The target is a PTS EIIB type-1 domain-containing protein from Blautia, or possibly one domain of it: MREKRISKEIDFKEMAQAFLEGAGGRENIISCYNCITRLRLKVKEHTAVDEEKIKDSGAAAVFWPEADLLHIVLGPQVFDVAREMKKLMEK

The starting binder is a nanobody of 118 residues: EVQLVESGGGLVQPGGSLTLSCAASGSISSIDAFAWYRQAPGKKRELVAGIFRGGSTFYADSVKGRFTISRDNAKNSVYLQMNSLRAEDTAVYYCAWELSDINGDMHWGQGTLVTVSS

Here is the predicted structure of the unmutated complex.
Amino acid sequence: MREKRISKEIDFKEMAQAFLEGAGGRENIISCYNCITRLRLKVKEHTAVDEEKIKDSGAAAVFWPEADLLHIVLGPQVFDVAREMKKLMEK
Amino acid sequence: EVQLVESGGGLVQPGGSLTLSCAASGSISSIDAFAWYRQAPGKKRELVAGIFRGGSTFYADSVKGRFTISRDNAKNSVYLQMNSLRAEDTAVYYCAWELSDINGDMHWGQGTLVTVSS
């Protein structure tokens, strides 16, 4: 079996797309920005968020500081992912 | 609680170099990440560079290849080496870290002014 199908290069666009979908789609996201290690999203419907998809897409952890505030912990990759998220949120 | 004090800012000519230091009041071994931010007059504070506990680093596109972030856990310090400085690098530079709790609150130093001018 070739390792190629198991291993995949990091694709920050693909990660950002998965996080946007996992957060319930663009319609569910009120705001999105990052700090040093985390994407920070304010969402309309907590129950539309698929946390397992987010964790499976590269998040180190997921926190809910408030019912509508979602934090996706990414570490240093957050800078690249946030740039891709901004592109998706802009249109 | 860890307090941060920046130093090393000053006036430098275009093309010059500066090293900024960020001294912490206590152990930094448990802090997952530090970052340098900067704020130019009339602009929003922007992320410049980050360093994670495992050694990973990140740089804003505007500073890639010119700036280097590093940390020295033994000295409880974080550094920003700035080379090939340009007028647009003029800003107040802030060292920051975020708590690793649920809230992830940001902690900032007072800032150190870097002016790049002939």

Numbering runs sequentially along each chain and follows no antibody scheme. Every structure here is computed, and every outcome comes from comparing predicted interfaces, with nothing measured.

The binder gathers around the target's loop of C35, I36 and T37. From CDR1, A33 and A35 rest against target I36. From CDR3, M106 touches target C35 and I36, while E98 hydrogen-bonds to the loop and pairs with R38 and R40 on a target strand. Those arginines also bond to the binder's backbone at D101, I102 and G104. In CDR2, F52 covers target T37, G75 and P76, and F58 joins framework L47 against F79 on a target helix.

This design is our first reference, and a mutation is carried forward only if it improves on the reference of the moment.

## Step 1: Position 58

Problem: Is F to W at position 58 likely to make the binder stickier toward the target?

Solution: No, likely unchanged. Both rings lie against target F79, and the larger tryptophan finds no additional partner. Extra aromatic surface seems to buy little at this CDR2 position, so F58 stays.

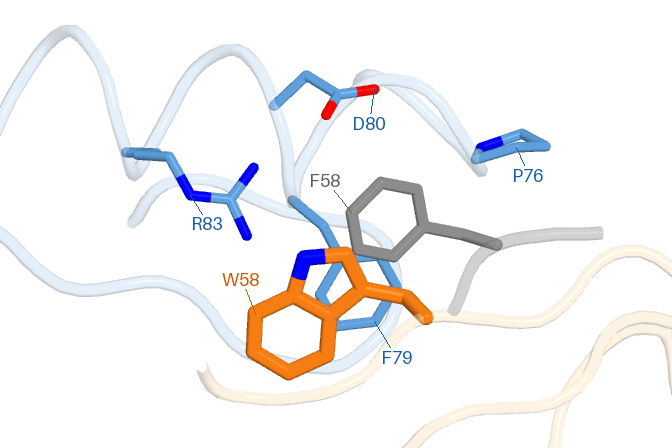
F to W at position 58 near target P76, F79, D80 and R83, with the old side chain gray, the new one orange and target residues blue. Dashes in these pictures mark polar contacts in a single prediction; the description keeps to bonds found in a majority of the models.

## Step 2: Position 98

Problem: What's the predicted effect of E to L at position 98 on binding?

Solution: Negative, and strongly so. The CDR3 glutamate hydrogen-bonds to the backbone of target I36 and T37 and to the T37 side chain, and forms salt bridges with R38 and R40. Leucine can make none of these bonds, which probably explains why the variant cannot be placed confidently on the target.

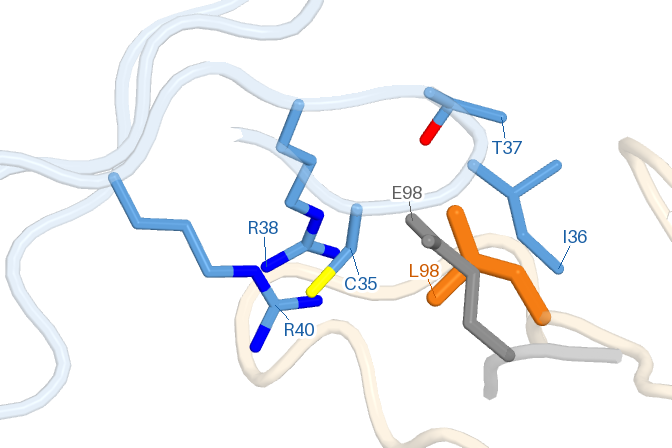
E to L at position 98, laid onto the earlier design's pose, with target C35, I36, T37, R38 and R40.

## Step 3: Position 35

Problem: Is predicted binding lost with A to V at position 35?

Solution: Yes, it declines sharply. The binder's alanine sits against target I36, and with valine no reliable arrangement emerges. Both are nonpolar, so size is the likely trouble: two more methyl groups may crowd the space I36 needs.

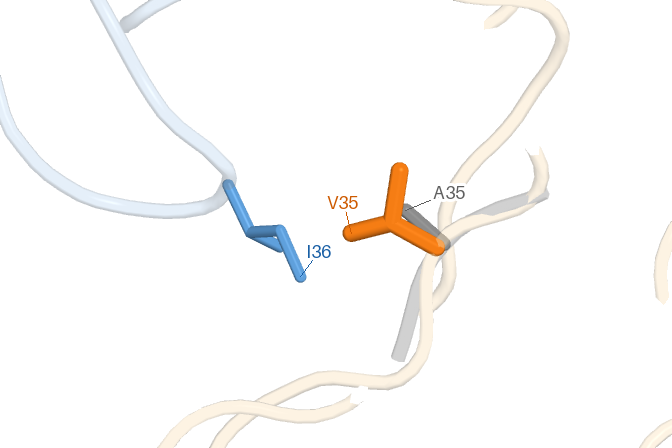
A to V at position 35, beside target I36.

## Step 4: Position 106

Problem: How would M to I at position 106 change the interaction with the target?

Solution: It likely wouldn't change its strength. Methionine reaches target C35 and I36, whereas isoleucine reaches only C35, and binder A33 also loses touch with I36. These losses appear tolerable, but without a gain the reference keeps M106.

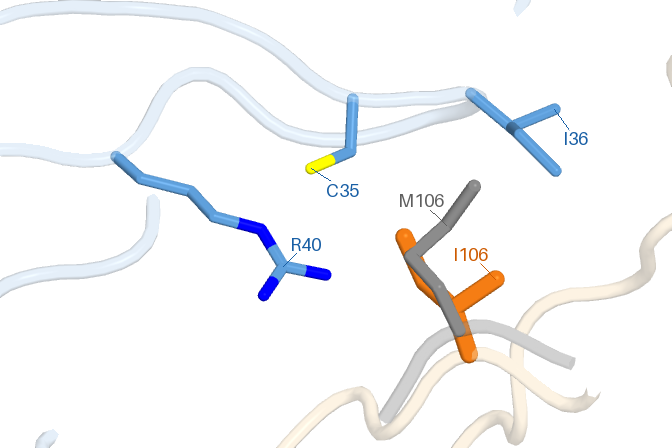
M to I at position 106, with target C35, I36 and R40.

## Step 5: Position 33

Problem: Does A to F at position 33 improve predicted binding, or is it a liability?

Solution: It's a serious liability. This CDR1 alanine also meets target I36, and the phenylalanine variant has no dependable fit. As at position 35, a larger side chain plausibly obstructs the target loop.

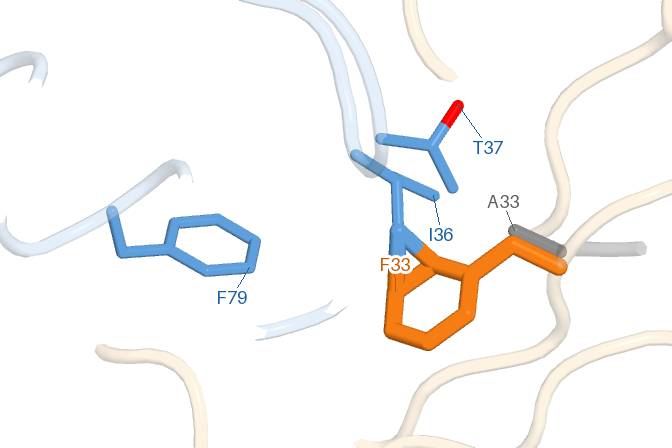
A to F at position 33, with target I36, T37 and F79.

## Step 6: Position 34

Problem: Is F to L at position 34 expected to make the binder stickier?

Solution: No, likely unchanged. Although it lies between those two alanines, this residue only grazes target I36, as either phenylalanine or leucine. In a nanobody its side chain usually points into the fold, which may explain the tolerance.

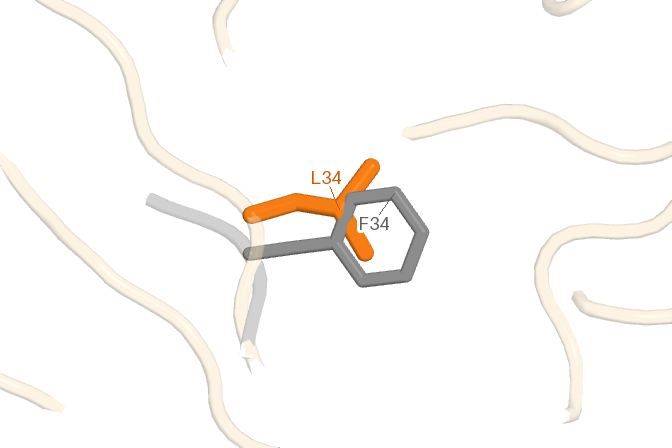
F to L at position 34, with no target residue close enough to be drawn.

## Step 7: Position 100

Problem: What does S to D at position 100 do to computed binding?

Solution: Nothing. You might expect a new negative charge in CDR3 to pair with target R38. Yet aspartate, like serine, merely brushes it, and no salt bridge forms.

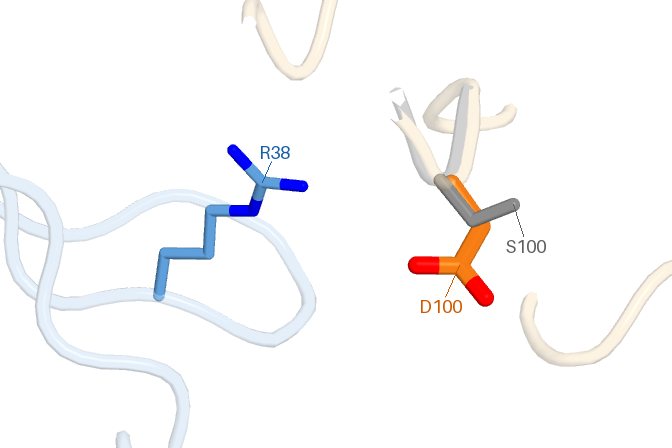
S to D at position 100, near target R38.

## Step 8: Position 50

Problem: Is modelled binding lost with G to T at position 50?

Solution: Yes, it declines. This CDR2 glycine has no consistent contact with the target, yet threonine leaves the binder's placement uncertain. No lost contact at this position explains the result, though a branched side chain may crowd its neighbours.

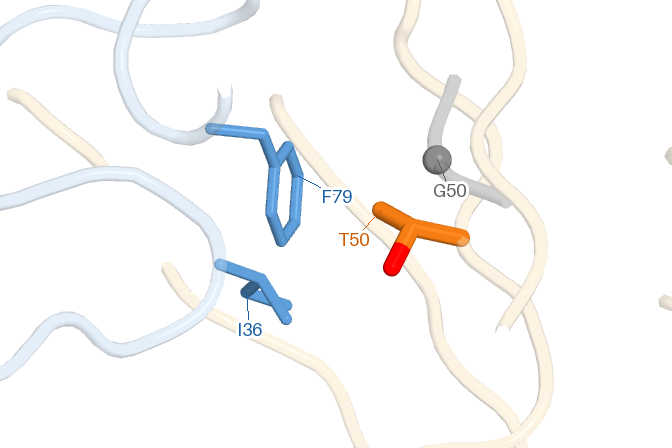
G to T at position 50, with target I36 and F79.

## Step 9: Position 56

Problem: How would S to G at position 56 change the predicted interaction?

Solution: It likely wouldn't change it. The CDR2 serine only skims target P76, and glycine makes no lasting contact. So light a touch appears dispensable, and the reference is still the starting design.

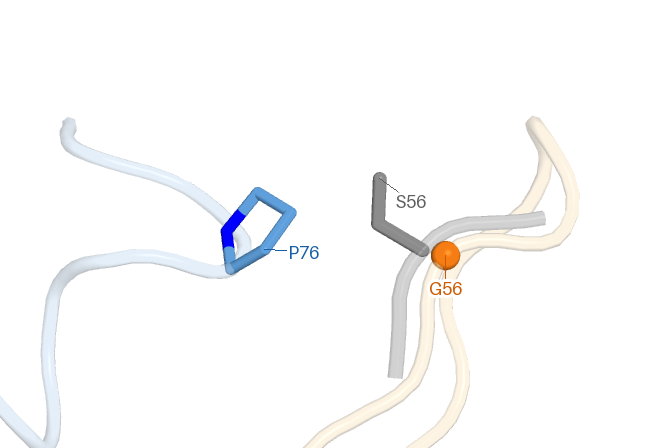
S to G at position 56, near target P76.

## Step 10: Position 34

Problem: Does F to W at position 34 improve predicted binding, or is it a liability?

Solution: It improves it, and W34 enters the reference. Tryptophan grazes target I36 just as phenylalanine does, so the contacts do not explain the gain. Perhaps the larger ring adjusts the packing beneath CDR1 in a way that neither phenylalanine nor leucine can.

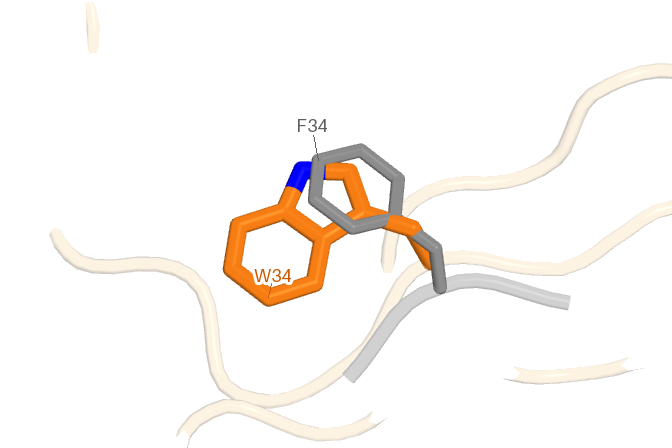
F to W at position 34, with no target residue near enough to show.

## Step 11: Position 58

Problem: Is F to L at position 58 likely to make the binder stickier?

Solution: Yes, it is predicted to be stickier, and L58 joins W34 in the reference. Leucine keeps the contact that phenylalanine makes with target F79, so a ring is unnecessary here. The smaller side chain may fit more comfortably, although the unchanged partner leaves the reason open.

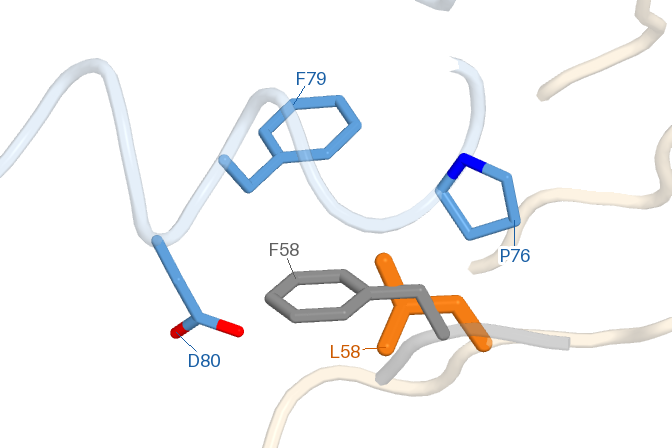
F to L at position 58, with target P76, F79 and D80.

## Step 12: Position 103

Problem: What's the expected effect of N to Y at position 103 on binding?

Solution: Neutral. The CDR3 asparagine lightly touches target R38, R40, P65 and H71, while tyrosine settles against P65. One firmer contact may simply offset the faint ones it replaces, and N103 stays.

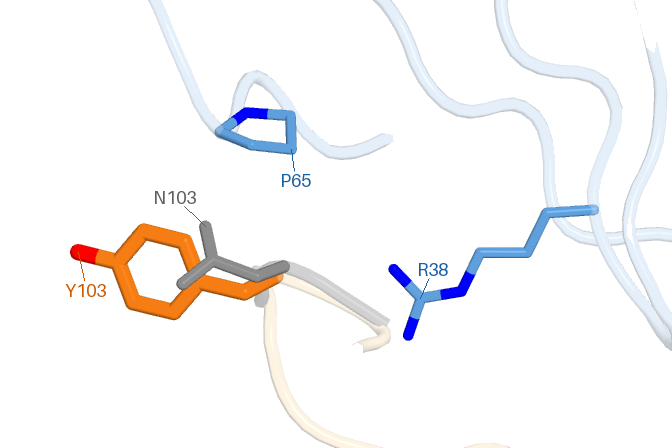
N to Y at position 103, with target R38 and P65.

## Step 13: Position 98

Problem: With W34 and L58 now in the binder, is predicted binding lost with E to L at position 98?

Solution: Yes, it again falls steeply. Leucine removes the group that bonds to target I36, T37, R38 and R40, and no trustworthy complex results. The gains elsewhere apparently cannot replace this polar network.

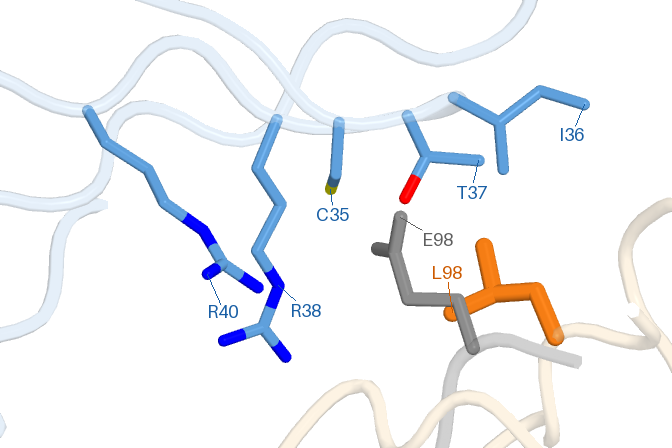
E to L at position 98, with target C35, I36, T37, R38 and R40.

## Step 14: Position 58

Problem: How would L to Y at position 58 change the modelled interaction?

Solution: It would likely leave its strength much the same. Tyrosine keeps the contact with target F79 and adds a hydrogen bond to D80. An exposed hydrogen bond competes with water, and any benefit may be offset by giving up leucine's fit. The reference keeps L58.

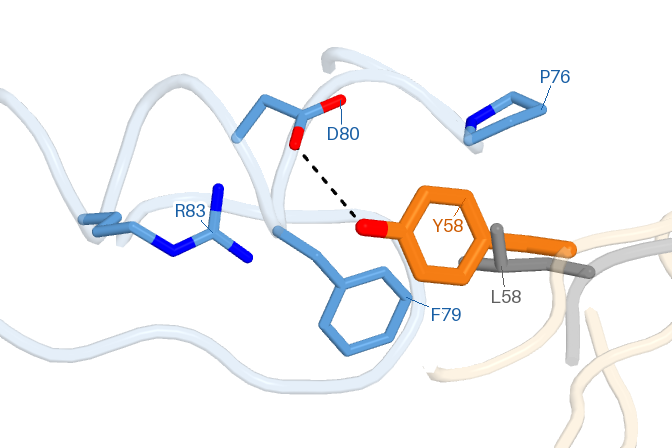
L to Y at position 58, with target P76, F79, D80 and R83.

## Step 15: Position 106

Problem: Does M to Y at position 106 improve computed binding, or is it a liability?

Solution: It's a major liability. Tyrosine retains target C35 and loses I36. Recall that isoleucine does the same at no evident cost, so the lost contact alone is a poor explanation. More likely, the bulky, rigid ring and its hydroxyl suit this space badly.

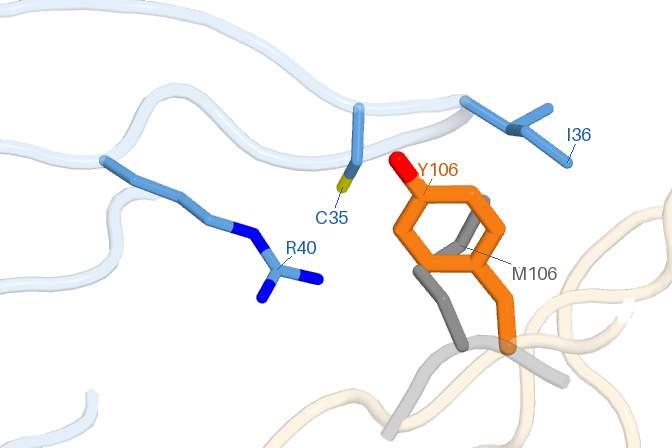
M to Y at position 106, with target C35, I36 and R40.

## Step 16: Position 98

Problem: Is E to D at position 98 likely to make the binder stickier?

Solution: No, it is predicted to be far less sticky. Aspartate keeps the charge but is one carbon shorter, and the variant finds no convincing seat. Together with the leucine results, this suggests that joining the target's loop to R38 and R40 takes both charge and reach.

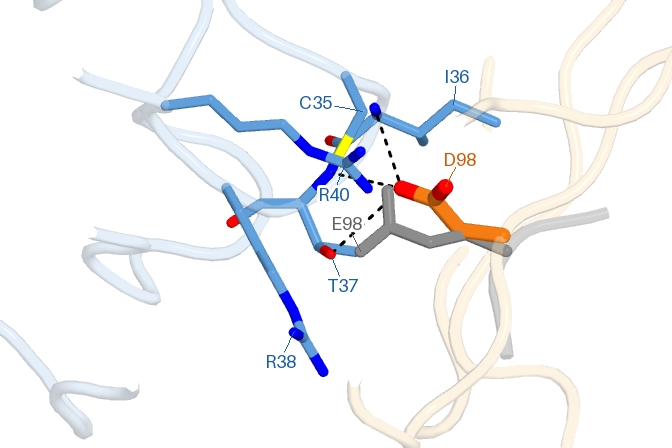
E to D at position 98, with target C35, I36, T37, R38 and R40.

## Step 17: Position 52

Problem: What's the predicted effect of F to P at position 52 on binding?

Solution: Negative, by a wide margin. In the current reference, this CDR2 ring spreads across target I36, T37, G75 and P76; with proline, the binder's position is in doubt. Proline offers much less surface and constrains the backbone, and either could be responsible.

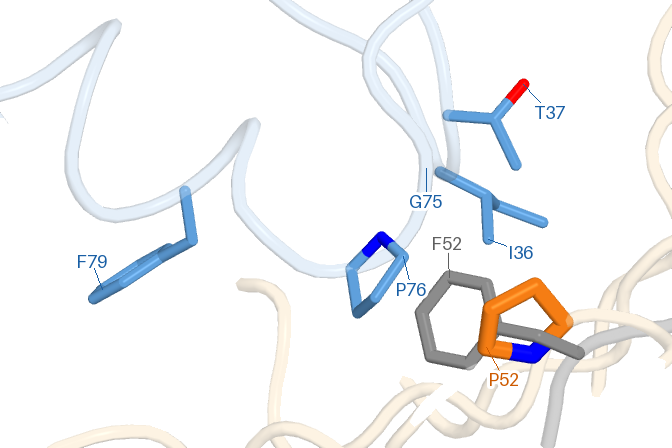
F to P at position 52, with target I36, T37, G75, P76 and F79.

## Step 18: Position 105

Problem: Is predicted binding lost with D to T at position 105?

Solution: No, it's gained, and T105 enters the reference. Neither residue holds a contact with the target, so direct interactions give no explanation. Threonine might favor a CDR3 shape that suits the neighbouring G104 and M106, but that is conjecture.

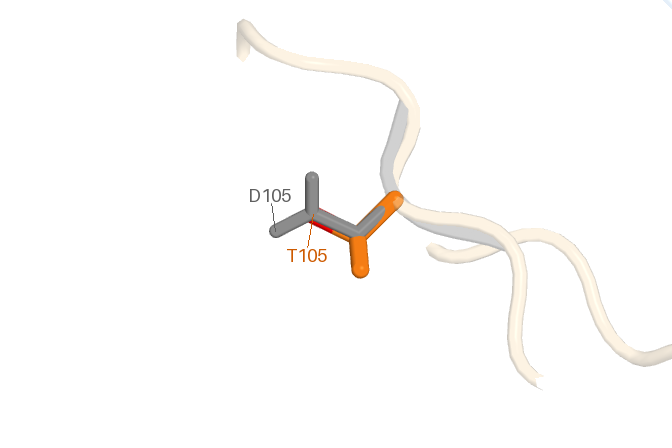
D to T at position 105, with no target residue close enough to appear.

## What the target wants

The best design of the series carries W34, L58 and T105: EVQLVESGGGLVQPGGSLTLSCAASGSISSIDAWAWYRQAPGKKRELVAGIFRGGSTLYADSVKGRFTISRDNAKNSVYLQMNSLRAEDTAVYYCAWELSDINGTMHWGQGTLVTVSS

Its predicted binding is far better than that of the start, and its interface is modelled with moderate confidence. The main contacts persist. Binder Y37 now also meets target I36, and binder I102 lies against target F63 instead of P65. Binder K44 sits near target K86, a possible repulsion that no step tests.

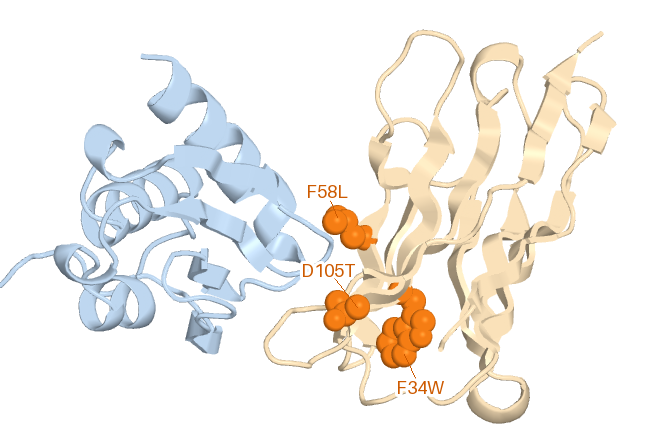
The whole final complex, with the target pale blue, the binder pale orange and side chains that differ from the start as orange spheres.

The predictions favor glutamate at binder position 98, with the length and charge to engage target I36, T37, R38 and R40 together. They favor small binder residues at A33, A35 and G50, and the broad ring of F52 across the target's loops. Position 106 accepts methionine or isoleucine against target C35, and leucine does best among the residues tried at 58 against target F79. Binder W34 and T105 appear to help indirectly.

They argue against shortening or neutralizing E98, enlarging positions 33, 35 or 50, and placing proline at 52 or tyrosine at 106.